Target, a phosphoesterase from the Terrabacteria group: MATIGVLSDTHLPKKGPQLPGIVLDKLQGVDLILHAGDLTTVSVLQSLTQIAPVQAVAGNVDPPELAAQLGWTRIVNVAGNRIGLTHGHLGHGKSTPERAWNTFAGQRTDIIIFGHSHISHEEWRDGVLLLNPGSPTDKRRQPNFSFCLLHISQQIEIEWVFFV

Starting nanobody: EVQLVESGGGLVQPGGSLRLSCAASGFTVRSYVVGWFRQAPGQEREFVAWIIGSANIHYYSDSAKGRFTISRDNAKNTVYLQMNSLKPEDTGVYFCAKGGPRSTERDSYDSWGQGTQVTVSS

Backbone model:
Amino acid sequence: MATIGVLSDTHLPKKGPQLPGIVLDKLQGVDLILHAGDLTTVSVLQSLTQIAPVQAVAGNVDPPELAAQLGWTRIVNVAGNRIGLTHGHLGHGKSTPERAWNTFAGQRTDIIIFGHSHISHEEWRDGVLLLNPGSPTDKRRQPNFSFCLLHISQQIEIEWVFFV
Amino acid sequence: EVQLVESGGGLVQPGGSLRLSCAASGFTVRSYVVGWFRQAPGQEREFVAWIIGSANIHYYSDSAKGRFTISRDNAKNTVYLQMNSLKPEDTGVYFCAKGGPRSTERDSYDSWGQGTQVTVSS
């Protein structure tokens, strides 16, 4: 079994000096952290790497130098699952979930993780989990800040963390 | 003392297969990032694949995905690179490298093997 921390749209330092304590506490002991973009500084990656290995992609407001380092898409293999990671601001589609979905068209994925909208999203489409963790620091009009943990074994289980 | 010893290289025809081995000592391959890199003559060393953690988390470069498979045997403390559908462009010296426990960045690899030659030619 693998446990994956899933974050997006942290927007630090604009949304605070550091990641919230609940995020850091809940991420202790995970096997991997995925960040779907809009970090917006390398210090976010450095903080998360103190906890676990990190794989991240760039979002639309990440600085150009960071975007060049991270790239726009990744596919990471975890416990026999192919996880597509994208921000959701690029590609074809009228909505963020559609752009994320279309980004991996023609590629086998089991999970697609995206961000951009700051809206938590959990959808199973054609046997693929389409997941947006929301934002742990910038909830916009959502009632809660959010992120999630994925528990991957014979099945994929989502542990949502909503907080105020 | 950390050591990494690559083996399994050789001469192969296009379309052929090779299995590279990286025997590690001085650390456990289960607990650290282990990566494969390659270097063609006159070129910079190029990332191929990495593997980390007990969950067999792994990642491939665009040139490797679909053709190469990284794996490990914890009992033998050895990491493998299975290379299929080999092309002349895959020719080079293949290196195994130890990274940190959590970082997969190129600059985090702190110990390197001496390399094993792979030559793909008709």

The site spans target strand residues such as L32, Q55 and R74 to V78, the helical stretch T49 to I51, and loop residues including D31, A52 and P53. The binder meets it with CDR2 and CDR3. Numbering is sequential along each chain and follows no antibody scheme. All structures and binding outcomes here are computed from predictions of each variant's interface, not measured.

## Step 1: W50T

Binder W50, in CDR2, rests against target Q55 and becomes threonine. The edit is expected to hurt, so the starting design remains the current lead. The variant has no reliable pose; threonine is probably too small to cover Q55 as the indole does.

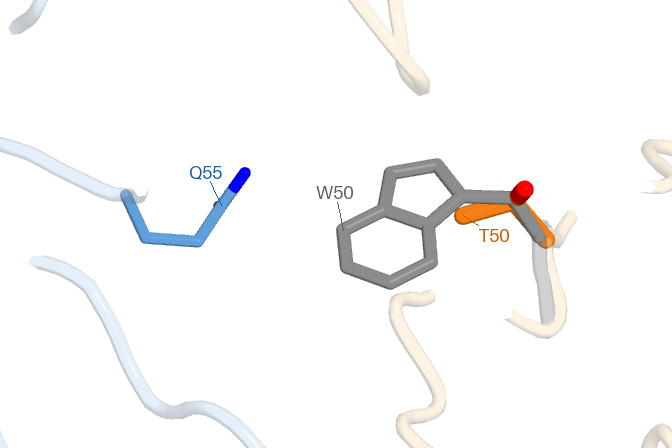
W50T laid onto the earlier pose, with the old side chain gray, the new one orange and target Q55 blue. In every panel, a dashed line is a polar contact in that particular model; only those that persist from model to model count as bonds in the text.

## Step 2: T104S

In CDR3, T104 hydrogen-bonds to target Q55. Swapping it for serine underperforms in silico, and the binder cannot be placed with confidence. Serine retains the hydroxyl, which suggests that threonine's methyl group helps orient it.

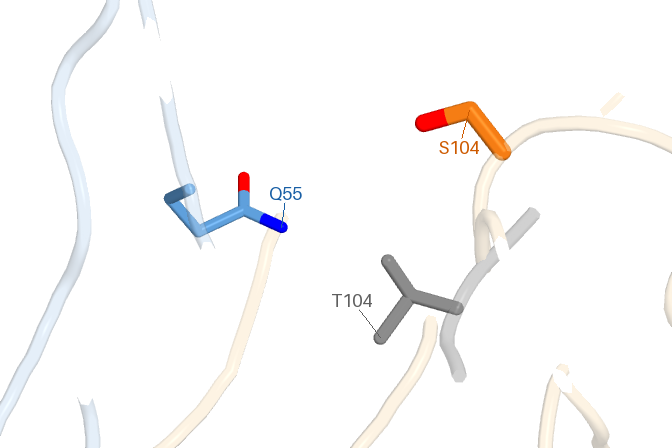
T104S laid onto the earlier pose, beside target Q55.

## Step 3: P101L and R102S

Both edits fall in CDR3, where P101 grazes target P53, and R102 hydrogen-bonds to the backbone of target Q50 while lying against A52 and P53. Together they are expected to hurt. No dependable pose emerges. Serine may lack the necessary reach, but the two effects cannot be separated.

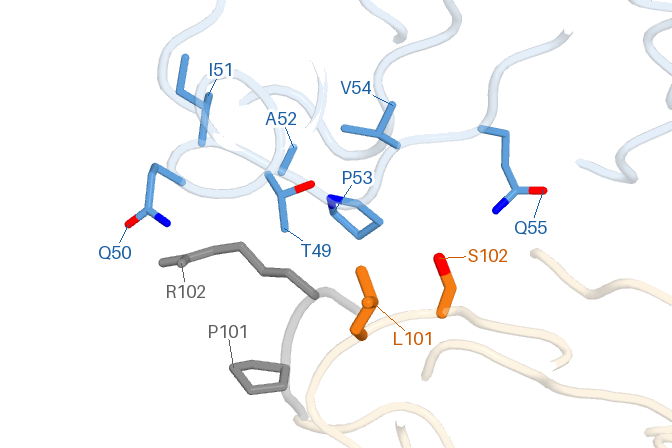
P101L and R102S laid onto the earlier pose, along target T49 to Q55.

## Step 4: P101V

Binder P101, with its marginal contact to target P53, now changes alone. Valine underperforms the current lead in silico and leaves the pose uncertain. So slight a contact hardly explains this; proline's rigidity may help shape CDR3.

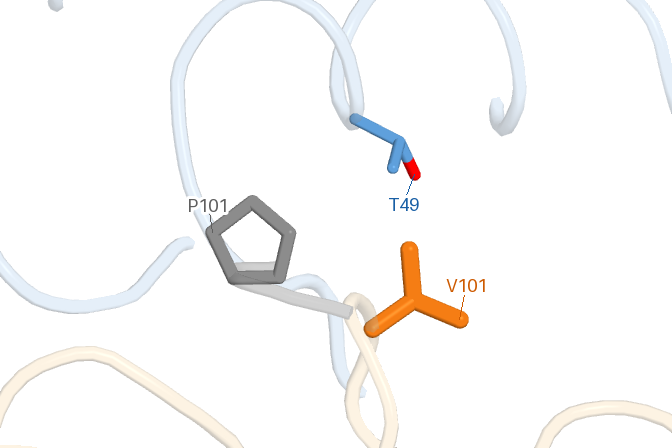
P101V laid onto the earlier pose, near target T49.

## Step 5: Y59M

Methionine replaces Y59, a CDR2 residue that lies against target I75. The variant outperforms in silico by a wide margin and becomes the current lead. M59 contacts target R74 instead, and binder R102 moves its hydrogen bond from the backbone of target Q50 to that of T49. A flexible side chain may fit along the aliphatic part of R74 better than a rigid ring, letting the binder settle differently.

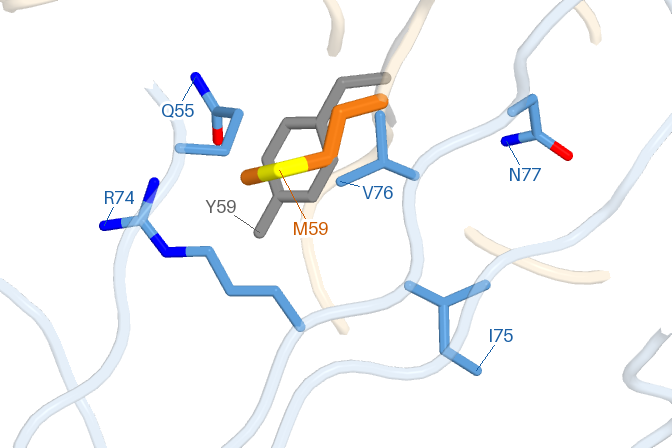
Y59M with target Q55 and R74 to N77.

## Step 6: T104Y

Binder T104, the hydrogen-bond partner of target Q55, becomes tyrosine. This is expected to hurt badly. The variant's contacts are uncertain, but tyrosine carries its hydroxyl much farther out, on a ring that probably does not fit here.

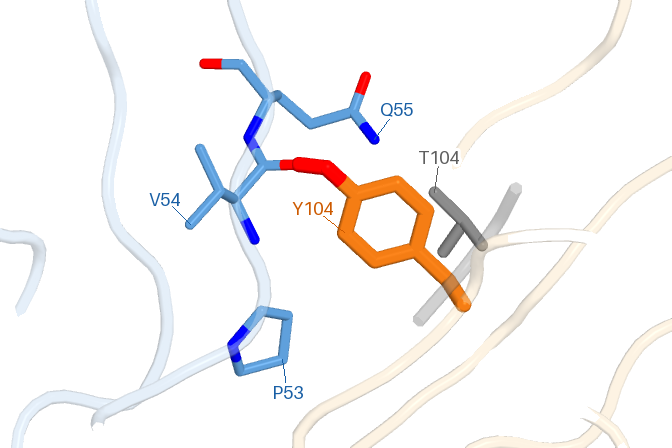
T104Y with target P53, V54 and Q55.

## Step 7: H58T

In CDR2, H58 leans on target N77, and its backbone hydrogen-bonds to both the backbone and side chain of that residue. Threonine performs about the same in silico and is not carried forward. T58 keeps those bonds and trades the packing for a side-chain hydrogen bond to N77, apparently an even exchange.

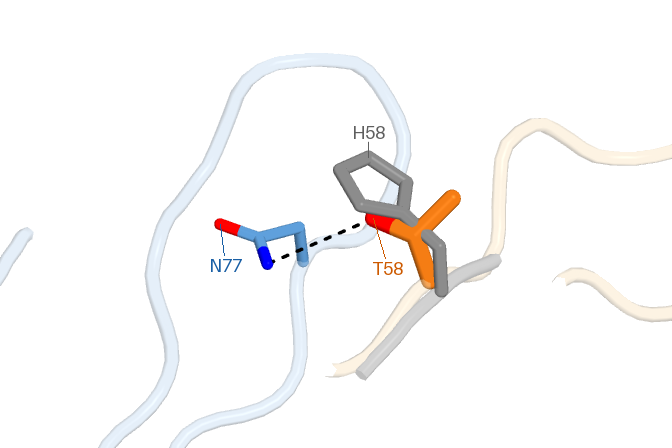
H58T beside target N77.

## Step 8: W50F and H58S

Two CDR2 side chains shrink: W50, against target Q55, and H58, against target N77. In silico, the pair underperforms. F50 still meets Q55, and binder R102 gains contact with target Q50, but S58 holds N77 only backbone to backbone. The reduced contact with N77, the smaller ring at 50, or both could be responsible.

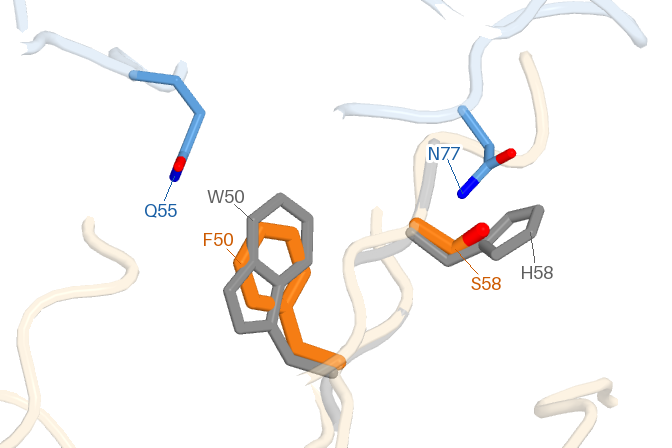
W50F and H58S with target Q55 and N77.

## Step 9: I57F

I57 in CDR2 nestles among target D31, L32 and V78. Phenylalanine in its place is expected to hurt severely. No trustworthy pose results, perhaps because this largely nonpolar patch suits the shape of isoleucine better than a broad, flat ring.

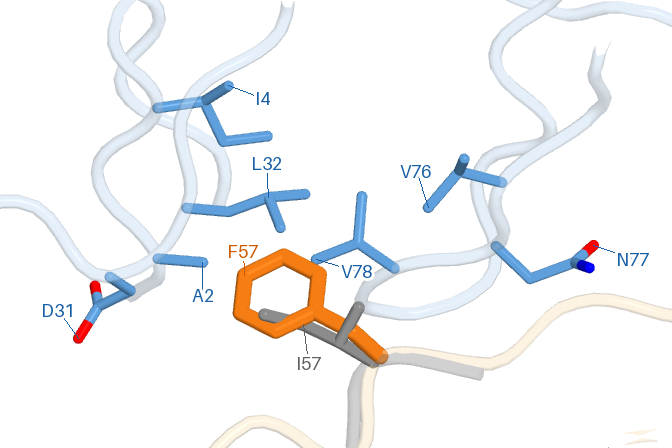
I57F among target residues including D31, L32 and V78.

## Step 10: I52V and S54K

In CDR2, I52 sits against target P53, while S54 has no consistent target contact. The double edit outperforms in silico, and both changes enter the current lead. V52 stays on P53, K54 just brushes target D31, and binder R102 adds contact with target Q50. Lysine may be attracted to the acidic D31, or valine may allow a closer fit; neither edit is tested alone.

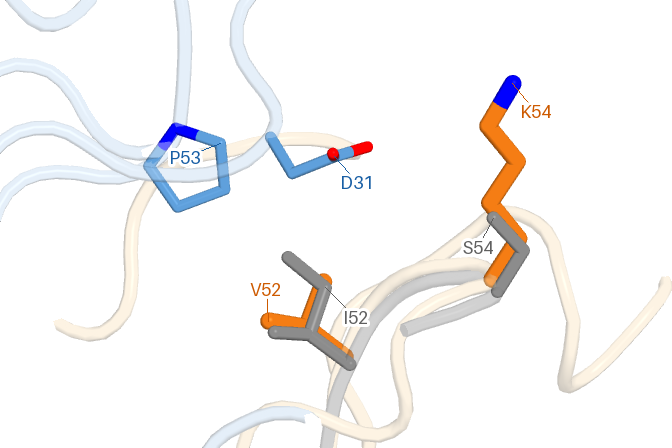
I52V and S54K with target D31 and P53.

## Step 11: R102M

Binder R102 now hydrogen-bonds to the backbone of target T49 and lies across T49, Q50, A52 and P53. With methionine there, the design underperforms heavily in silico.

The interface rearranges. M102 contacts target L45, while binder P101 meets target T49 and forms a backbone hydrogen bond with V54. Binder A55 shifts from target D31 to A2, binder V52 leaves target P53, and binder T104 loses its bond to target Q55. Methionine's side chain cannot donate a hydrogen bond, so arginine's polar tip likely helps anchor the pose.

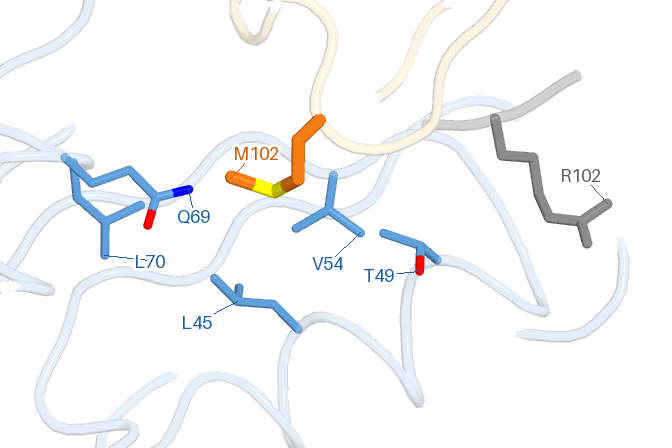
R102M with the old binder laid onto the new pose, near target L45, T49, V54, Q69 and L70.

## Step 12: R102V

The same arginine, spanning the target from T49 to P53, becomes valine. The edit is expected to hurt greatly, and the binder has no clear placement. Valine offers neither length nor a side-chain donor, which fits the proposed anchoring role.

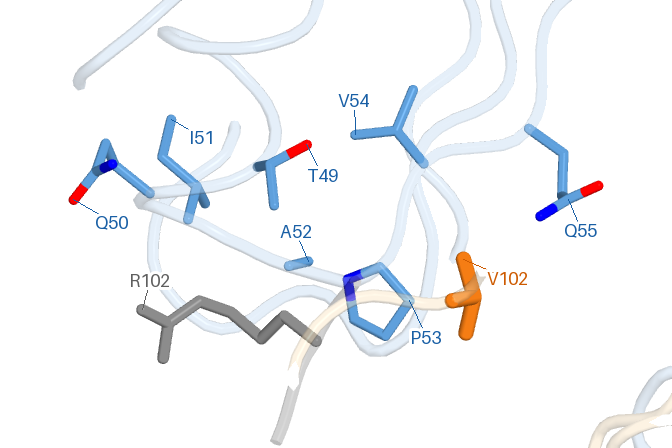
R102V laid onto the earlier pose, along target T49 to Q55.

## Step 13: N56E

Glutamate replaces N56, a CDR2 residue that only skims target N77. The edit is expected to help and joins the current lead. E56 touches N77 just as lightly, so the contacts do not explain the gain. A longer-range effect of the negative charge is possible.

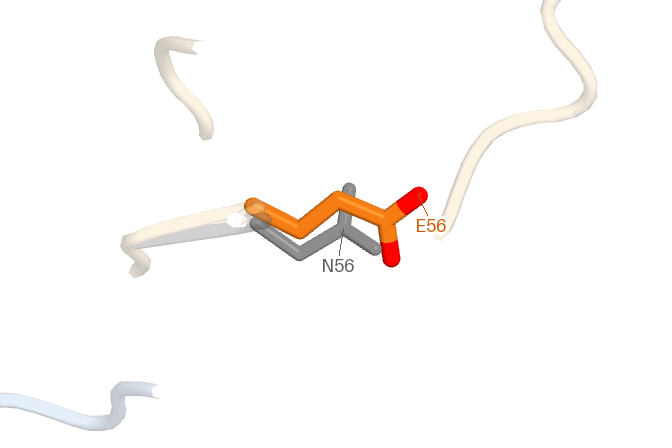
N56E, with no target residue close enough to be drawn.

## Step 14: M59E and T104Y

Binder M59 rests on target R74, and binder T104 hydrogen-bonds to target Q55. Editing both gives a variant that underperforms sharply in silico and has no reliable pose. Glutamate could in principle pair with R74, but T104Y alone is already very costly in step 6, so the effect of M59E is unknown.

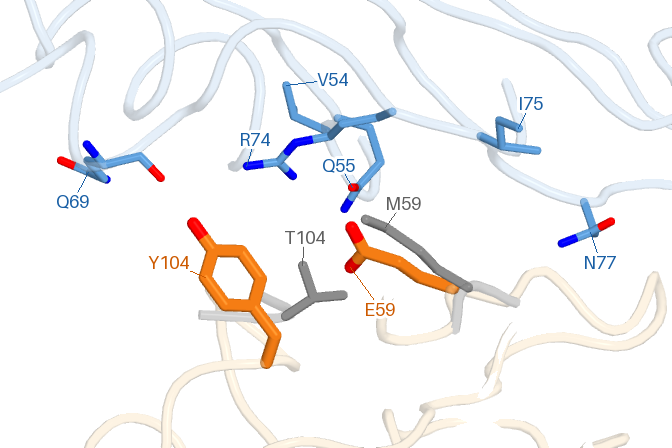
M59E and T104Y laid onto the earlier pose, with target residues including Q55 and R74.

## Step 15: H58A

Alanine replaces binder H58, which engages target N77 through both backbone and ring. This is expected to hurt a great deal. A58 retains only the backbone-to-backbone bond, as serine does in step 8. That pairing seems insufficient without the further N77 contacts seen with histidine or threonine.

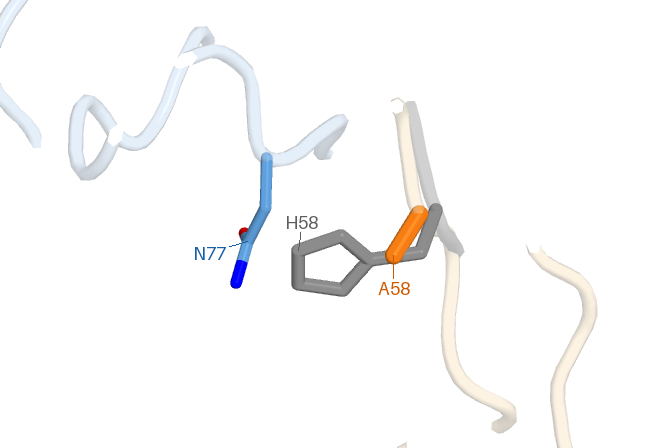
H58A beside target N77.

## Step 16: W50L and I57M

Binder W50 covers target Q55, and binder I57 fits against target D31, L32 and V78. The combined edits underperform the current lead by a large margin in silico, leaving the pose unresolved. Both replacements are nonpolar, which suggests that shape matters too, though neither can be singled out.

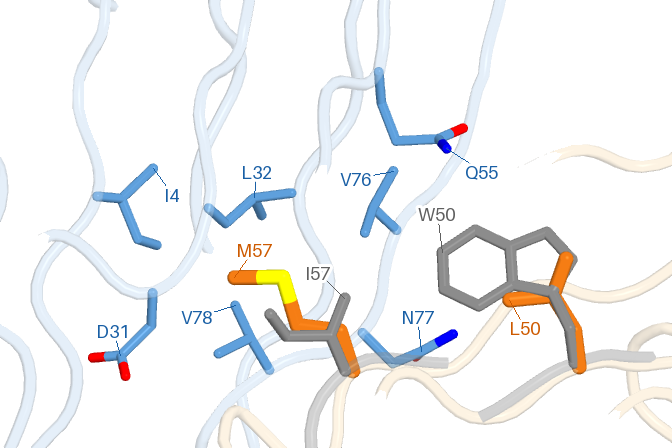
W50L and I57M laid onto the earlier pose, with target residues including D31, L32, Q55 and V78.

## Final design and target preferences

The best design carries I52V, S54K, N56E and Y59M, and far outperforms the start in silico, with a confidently predicted interface.

Final sequence: EVQLVESGGGLVQPGGSLRLSCAASGFTVRSYVVGWFRQAPGQEREFVAWIVGKAEIHMYSDSAKGRFTISRDNAKNTVYLQMNSLKPEDTGVYFCAKGGPRSTERDSYDSWGQGTQVTVSS

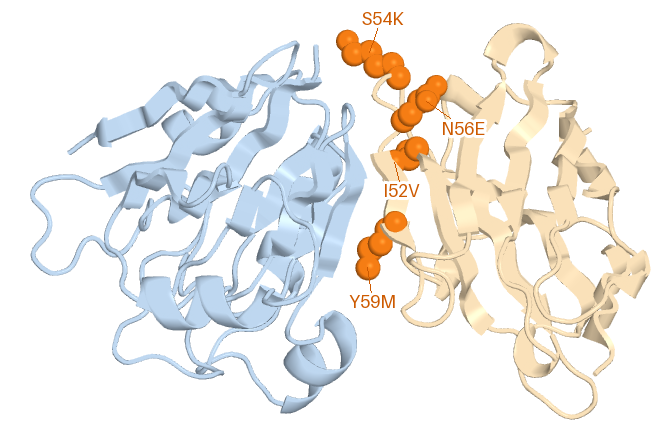
The final complex, with the target pale blue, the binder pale orange and side chains that differ from the start as orange spheres.

In CDR2, the predictions favor tryptophan at 50 against target Q55, isoleucine at 57 against target D31, L32 and V78, and methionine over tyrosine at 59, beside target R74. Position 58 does best with histidine or threonine, which engage target N77 beyond backbone pairing. Binder V52 on target P53 and binder A55 on target D31 complete this surface. V52 and K54 are supported only as a pair, and E56 is favored without a clear structural reason.

In CDR3, the predictions favor proline at 101, arginine at 102 to reach the target backbone at T49, and threonine at 104 to hydrogen-bond with target Q55. They argue against shrinking binder W50, placing phenylalanine at 57 or alanine at 58, and giving 102 a nonpolar side chain. At 104, keeping a hydroxyl appears not to be enough, since both the smaller serine and the bulkier tyrosine are expected to hurt.